# Reading a minibinder interface, edit by edit

How does a small protein hold on to a surface that is part β-strand and part helix, with greasy side chains lying among charged ones? Backbone groups need hydrogen-bond partners, nonpolar patches need cover, and charges need either water or a counterpart. The target posing this problem is an antibiotic biosynthesis monooxygenase from Pseudomonas, and the binder is a 72-residue miniprotein.

Target sequence: MSSLSDLAASAPFVQSVDFIVPSDCLSGLVGALAERIELHSRAYPGFLAGCLHFSGQAGHQVGEVQMQLKWNSTADARLALQSPRANEPDLFQIALKHRTRSIVFRTYQLAAEVRFPATR

Starting binder: MSIEEFEAYLSSEELRELYKKLPFFEAKLKDVIEFARKLPGKEKVKVKIRVEKSYIGDQIPSVTFTFKFEEN

All structures and binding effects here are computed, and none has been tested by experiment. Every edit is made in the binder, and each design is compared with the running best, initially the starting binder.

## 1. L15F + K20E + F67H + K68R

Leu15 touches target Phe92, and Lys20 touches target Leu81 and Gln82. Phe67 lies against target Phe92 and Phe105 and pairs its backbone with target Ile103, while Lys68 grazes target Arg101 and Ser102. What happens when all four change?

Result: The design ranks far lower, with no reliable placement on the target. There are no new contacts to interpret, and this design alone cannot single out a cause.

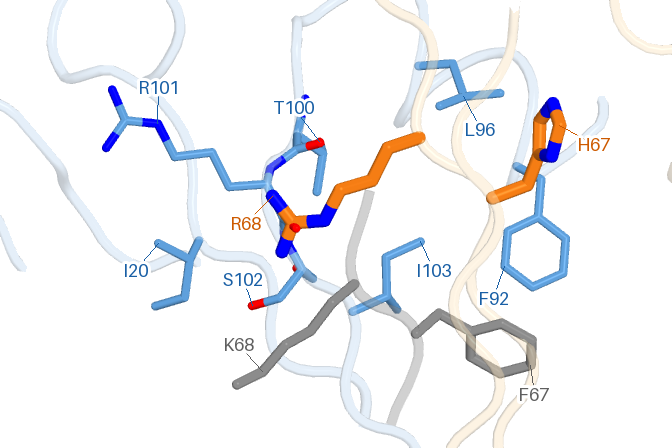
F67H and K68R overlaid on the earlier pose near target Phe92, Arg101 and Ile103, with old side chains gray, new ones orange and target residues blue. Only one of the repeated predictions is pictured each time, with dashes for its possible hydrogen bonds; the text follows the consensus of the predictions, so the two can differ.

## 2. F67Q

Phe67, on the binder's third strand, meets the rings of target Phe92 and Phe105. Can glutamine take its place?

Result: The edit is computed to be strongly unfavorable, and the binding pose becomes uncertain. A flexible, polar amide is probably a poor substitute for a flat hydrocarbon ring among aromatic neighbors.

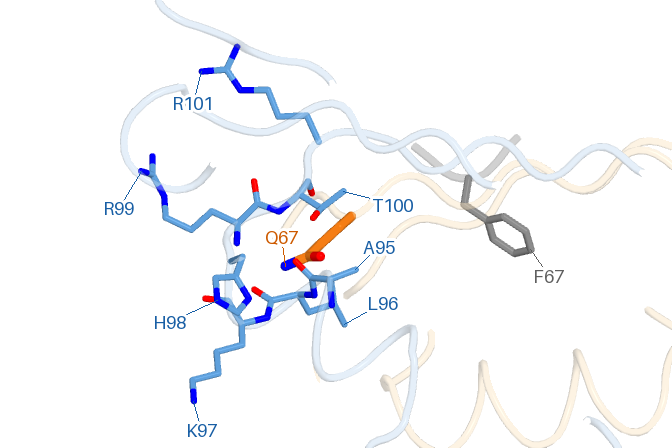
F67Q overlaid on the earlier pose, with target Leu96, Thr100 and Arg101.

## 3. S12M

Ser12, in the first helix, touches target Phe92 and Gln93. What does a longer, nonpolar side chain do here?

Result: The ranking is essentially unchanged, and serine stays. Met12 also reaches target Leu96, and binder Tyr19 gains target Leu91, but binder Lys20 loses target Leu81. Extra reach brings no evident net benefit.

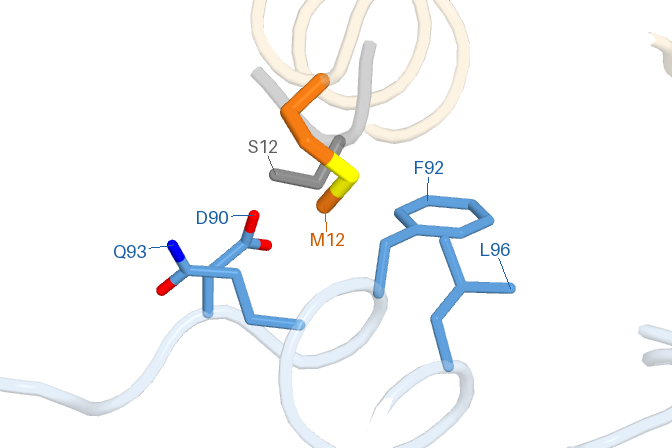
S12M beside target Phe92, Gln93 and Leu96.

## 4. K68L

Lys68, on the third strand, only brushes target Arg101 and Ser102. How does leucine compare?

Result: The calculation favors K68L, which enters the running best. Leu68 touches the same residues just as lightly, so contacts do not explain the gain. Removing a positive charge near target Arg101 may contribute.

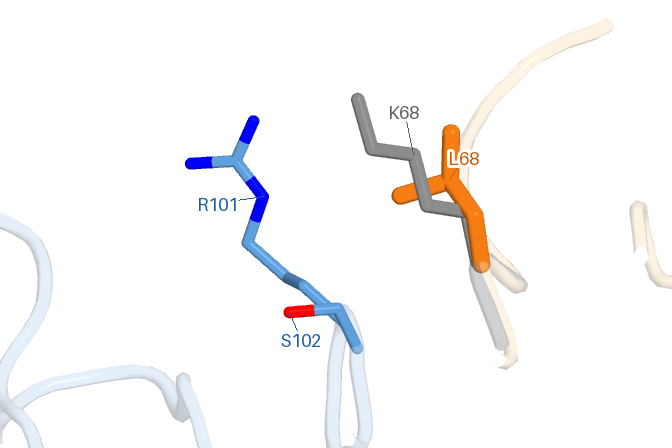
K68L near target Arg101 and Ser102.

## 5. P40R

Pro40 sits in a loop and makes no lasting contact with the target. Does arginine there make a difference?

Result: This design ranks higher, and P40R is carried forward. Arg40 also stays clear of the target, although binder Gln59 now touches target Leu4. Any benefit is presumably indirect, perhaps through the shape of the loop.

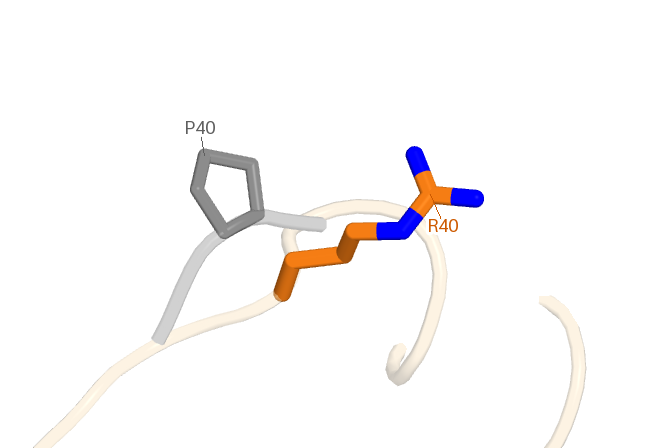
P40R, with no target residue close enough to be drawn.

## 6. Y19A + F67I + F69S

Tyr19 touches target Leu81, Phe92 and Phe105, the last two shared with Phe67. Phe69 covers target Leu96, Arg101 and Ile103, with a backbone bond to that arginine. How do smaller side chains fare?

Result: The modelled interface deteriorates sharply, leaving no dependable pose. Losing three rings probably removes much of the nonpolar cover, though their individual shares are unknown.

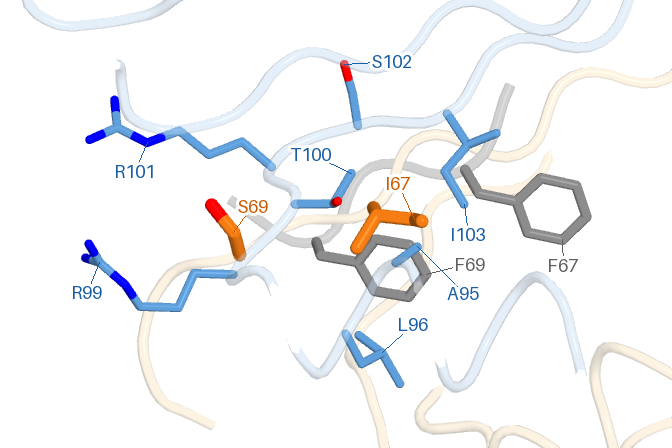
F67I and F69S overlaid on the earlier pose near target Leu96, Arg101 and Ile103.

## 7. S12M + I60Y + T64I + F67T

Ser12 meets target Phe92 and Gln93, Ile60 meets target Gln109, and Thr64 meets target Arg106. Phe67 rests against target Phe92 and Phe105. What follows from enlarging the first three and shrinking the last?

Result: The combination is strongly disfavored, and its position on the target is unresolved. S12M was neutral alone, so suspicion falls on the others. F67T is a plausible cause given design 2, but it is not isolated.

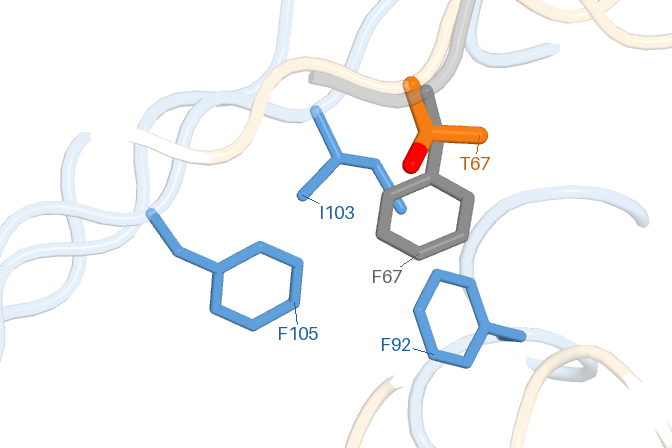
F67T beside target Phe92, Ile103 and Phe105.

## 8. Q59E

Gln59, in a loop, touches target Leu4 and Ser5 and hydrogen-bonds to the Ser5 backbone. What does a negative charge do here?

Result: The calculation shows no clear preference, so Gln59 remains. Glu59 keeps the contact and hydrogen bond with target Ser5 but loses target Leu4, apparently at little cost.

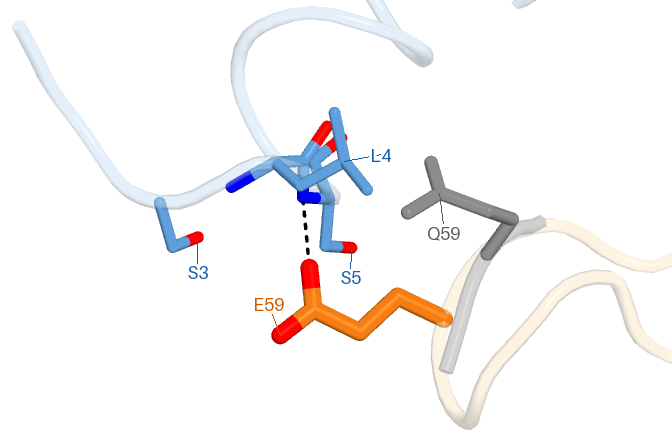
Q59E near target Ser3, Leu4 and Ser5, with the old binder overlaid on the new pose.

## 9. Q59K

Gln59 still lies against target Leu4 and Ser5. What about a positive charge?

Result: The design ranks about level with the running best and is not adopted. Lys59 merely skims target Leu4, and the hydrogen bond is gone. Since either charge is tolerated, this contact with the target's N-terminal end probably contributes little.

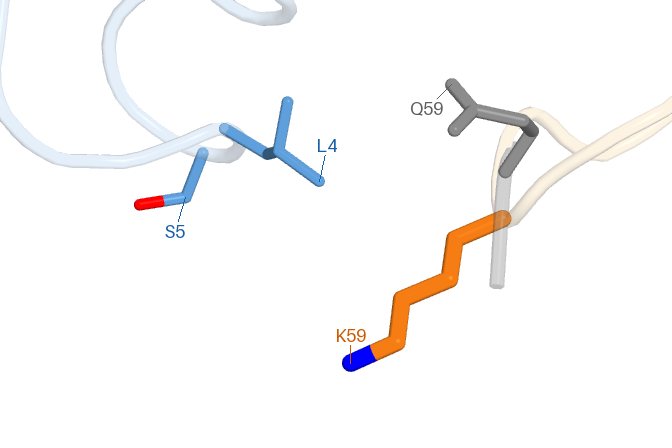
Q59K near target Leu4 and Ser5.

## 10. L15F

Leu15, in the first helix, leans on target Phe92. How does an aromatic partner for that ring perform?

Result: The edit is expected to hurt badly, and no trustworthy pose emerges. Phenylalanine may be too bulky where binder Tyr19 and Phe67 already gather around target Phe92. This edit could by itself account for the outcome of design 1.

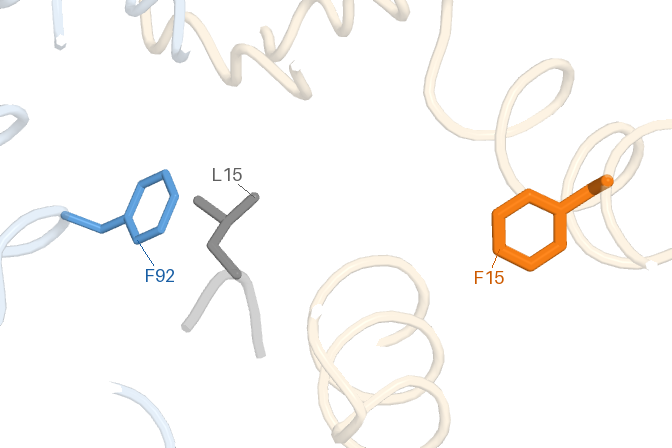
L15F overlaid on the earlier pose beside target Phe92.

## 11. T66E

Thr66, on the third strand, lies against target Val104. Does glutamate suit this position?

Result: The design ranks lower. Glu66 still touches target Val104, while binder Gln59 loses target Leu4. Threonine's β-branched shape suits a strand and offers a methyl group to the valine, so a flexible, charged replacement may fit less well.

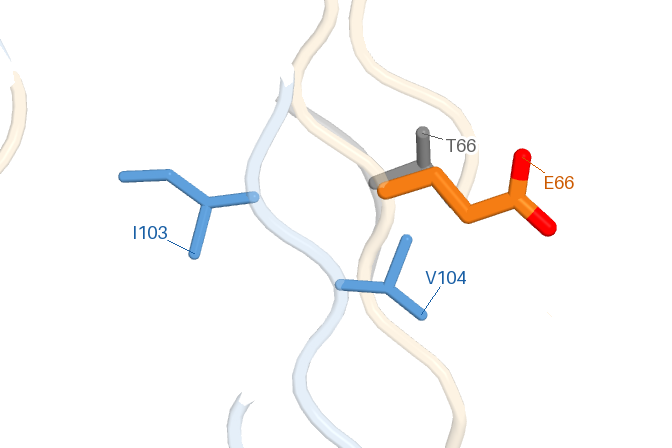
T66E beside target Ile103 and Val104.

## 12. K20Y + V45S + I60S + L68V

Lys20 touches target Leu81, Val45 touches target Leu96, and Ile60 touches target Gln109. Leu68 is at the fringe of target Arg101 and Ser102. What is the net effect of one larger side chain and three smaller ones?

Result: The set is computed to be unfavorable. Tyr20 adds contact with target Gln82 and a hydrogen bond to its backbone, and Val68 remains peripheral. However, Ser45 hardly reaches target Leu96 and Ser60 leaves the interface. Binder Phe69 also loses its packing against target Arg101, and binder Gln59 loses target Leu4. These losses may together outweigh the new bond.

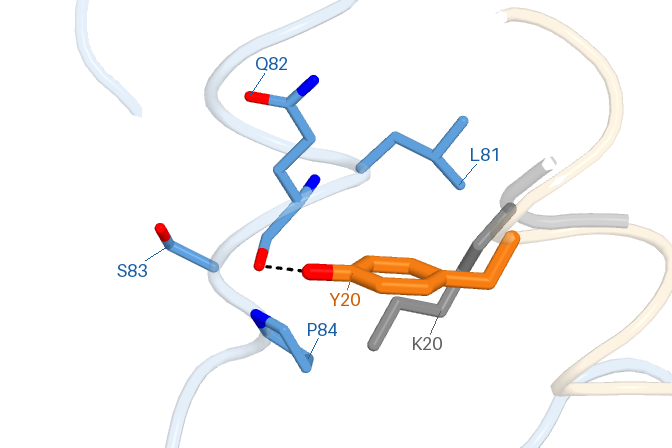
K20Y near target Leu81, Gln82 and Pro84.

## 13. F67Y + L68I + F69H + E70S

Phe67 contacts target Phe92 and Phe105, and Phe69 contacts target Leu96, Arg101 and Ile103. Leu68 grazes target Arg101 and Ser102, and Glu70 has no regular partner. How does the design respond when both rings stay aromatic but become more polar?

Result: It falls far down the ranking, without a credible bound arrangement. Burying a hydroxyl or imidazole among nonpolar groups could be costly, but none of the four edits is tested alone.

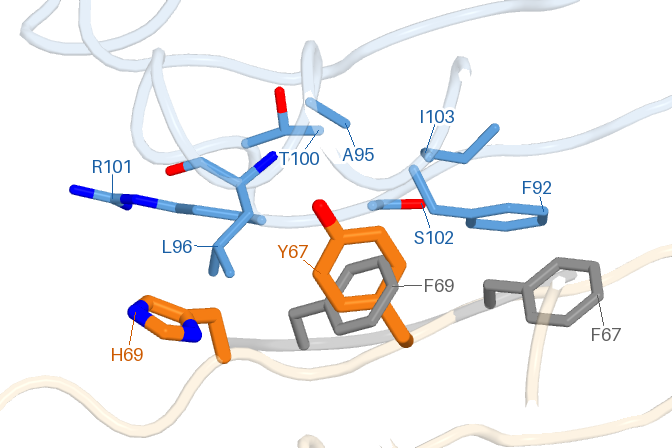
F67Y and F69H near target Phe92, Leu96 and Ile103.

## 14. F24W + V63E + F65I

In the running best, loop residue Phe24 touches only target Arg78. Val63 brushes target Phe105, Arg106 and Thr107, while Phe65 contacts target Phe105 through both side chain and backbone. What do these three edits do together?

Result: The modelled interface improves, and all three are kept. Trp24 spreads across target Phe13, Thr74, Arg78 and Leu81. Glu63 stays in light contact, Ile65 retains only the backbone bond, and binder Gln59 loses target Leu4. The broad indole is a plausible source of the gain, although the credit belongs to the set.

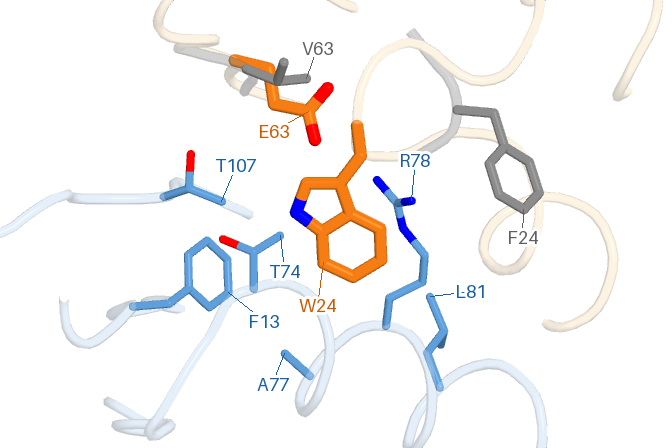
F24W and V63E near target Phe13, Arg78, Leu81 and Thr107, with the old binder overlaid on the new pose.

## 15. V45Y

Val45, on the second strand, touches target Leu96. How does tyrosine fare there?

Result: V45Y is disfavored by the calculation. Tyr45 still meets target Leu96, and binder Lys20 gains target Pro84, so the contacts offer no clear explanation. Together with the serine in design 12, this tentatively suggests a preference for a compact nonpolar residue.

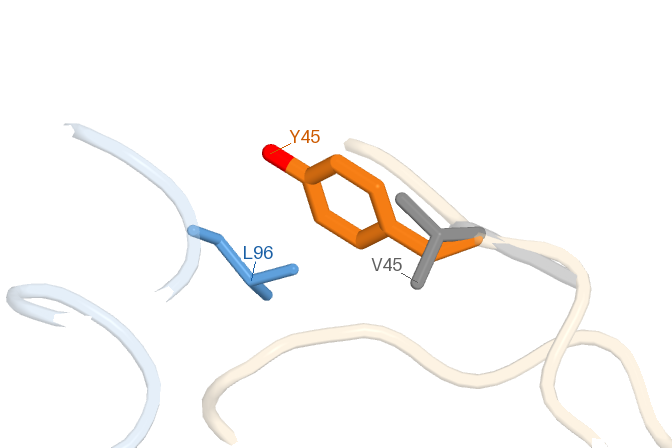
V45Y beside target Leu96.

## 16. S12A + F25E + D31E + K53R

Ser12 touches target Phe92 and Gln93, while Phe25, Asp31 and Lys53 have no persistent target partners. What comes of editing all four?

Result: The combination is expected to help and becomes the running best. Ala12 keeps serine's contacts, and Glu31 and Arg53 remain outside the interface. Glu25 forms a salt bridge with target Arg78, to which the backbone of binder Trp24 now hydrogen-bonds, while binder Gln59 loses target Ser5. The pairing with the arginine may explain the gain, and alanine may steady the helix, but neither effect is isolated.

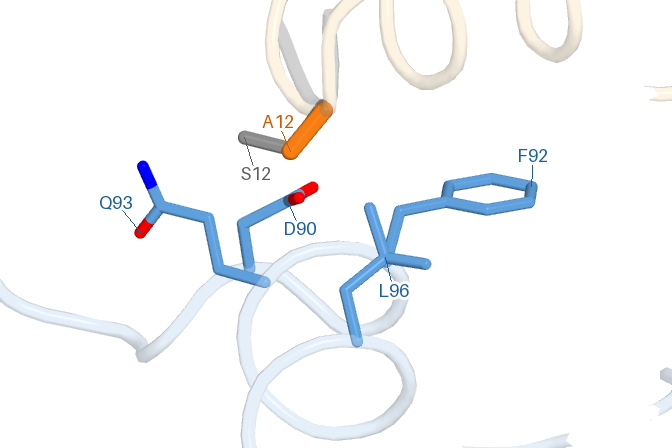
S12A near target Phe92, Gln93 and Leu96.

## 17. F35E + K42E + Q59E

Phe35, Lys42 and, by now, Gln59 all lack stable target contacts. What do three glutamates change?

Result: The ranking hardly moves, and the running best stands. None of the glutamates finds a lasting partner, which may be why the added negative charge matters so little.

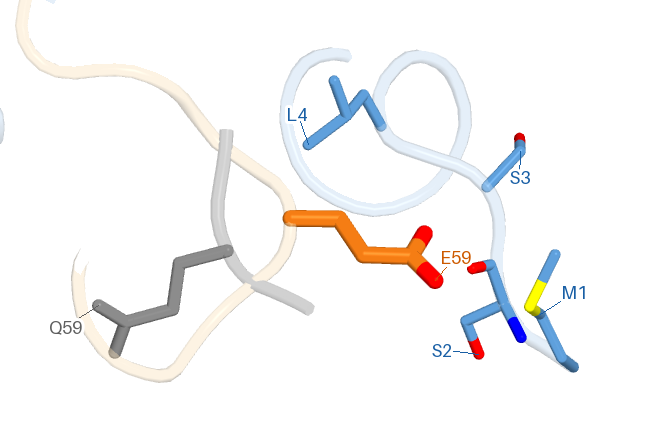
Q59E near target Met1, Ser2, Ser3 and Leu4.

## 18. L15F + Y19M + F67W + E71D

Leu15 touches target Phe92, and Phe67 touches target Phe92 and Phe105. Tyr19 contacts both rings and target Leu81, and hydrogen-bonds to target Gln15. Glu71 only skims target Arg101. How does this repacking fare?

Result: It is computed to be highly unfavorable, and the binder has no well-defined placement. L15F was already very damaging alone, so little can be concluded about the other three edits.

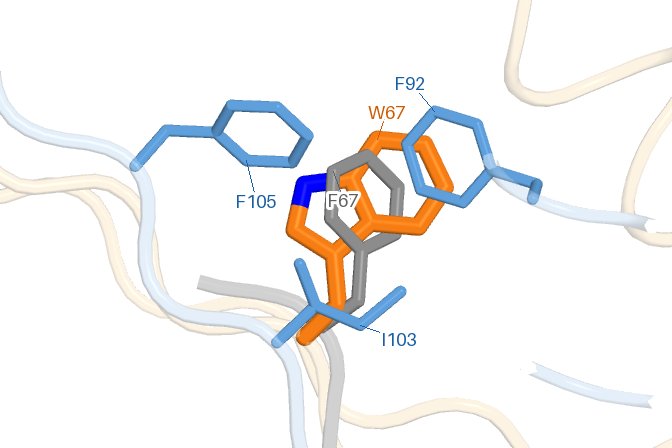
F67W beside target Phe92, Ile103 and Phe105.

## The overall best

Design 16 is the overall best, ranking far above the start with a confidently modelled interface. It carries S12A + F24W + F25E + D31E + P40R + K53R + V63E + F65I + K68L.

Final binder: MSIEEFEAYLSAEELRELYKKLPWEEAKLKEVIEFARKLRGKEKVKVKIRVERSYIGDQIPSETITFLFEEN

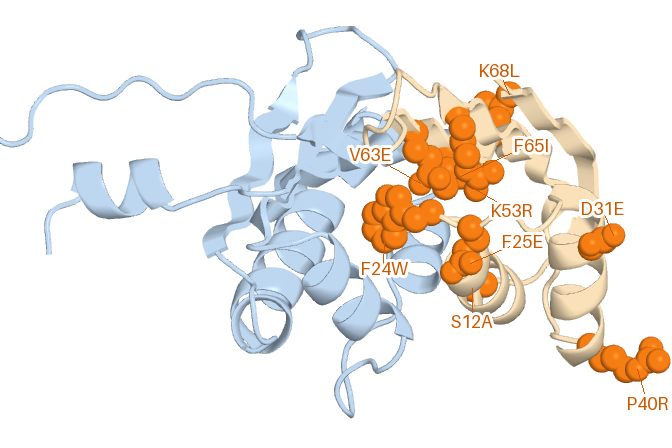
The final complex, with the target pale blue, the binder pale orange and side chains that differ from the start as orange spheres.

## What this target wants

The predictions favor a binder strand that pairs with the target's own. Binder residues 63, 65, 67 and 69 make backbone hydrogen bonds to target Thr107, Phe105, Ile103 and Arg101, respectively. Along that strand, threonine is preferred to glutamate at 66, and leucine to lysine at 68.

They also favor closely fitted nonpolar cover for target Phe92, Phe105 and Leu96, supplied by binder Leu15, Tyr19, Val45, Phe67 and Phe69. Single edits support keeping Leu15, Val45 and Phe67, while the evidence for Tyr19 and Phe69 comes from combinations. Every design that replaces Phe67 ranks far lower.

Around target Arg78, the favored designs add a broad ring at binder position 24 and then an acid at 25, each in company with other edits. Binder Arg16 supplies another salt bridge, to target Asp90, though it is never varied. Positions 12 and 59 appear tolerant, and Arg40 is favored without touching the target.

The changes to avoid, by these predictions, are a polar residue at 67, extra bulk at 15 or 45, and stripping several rings from the central patch at once.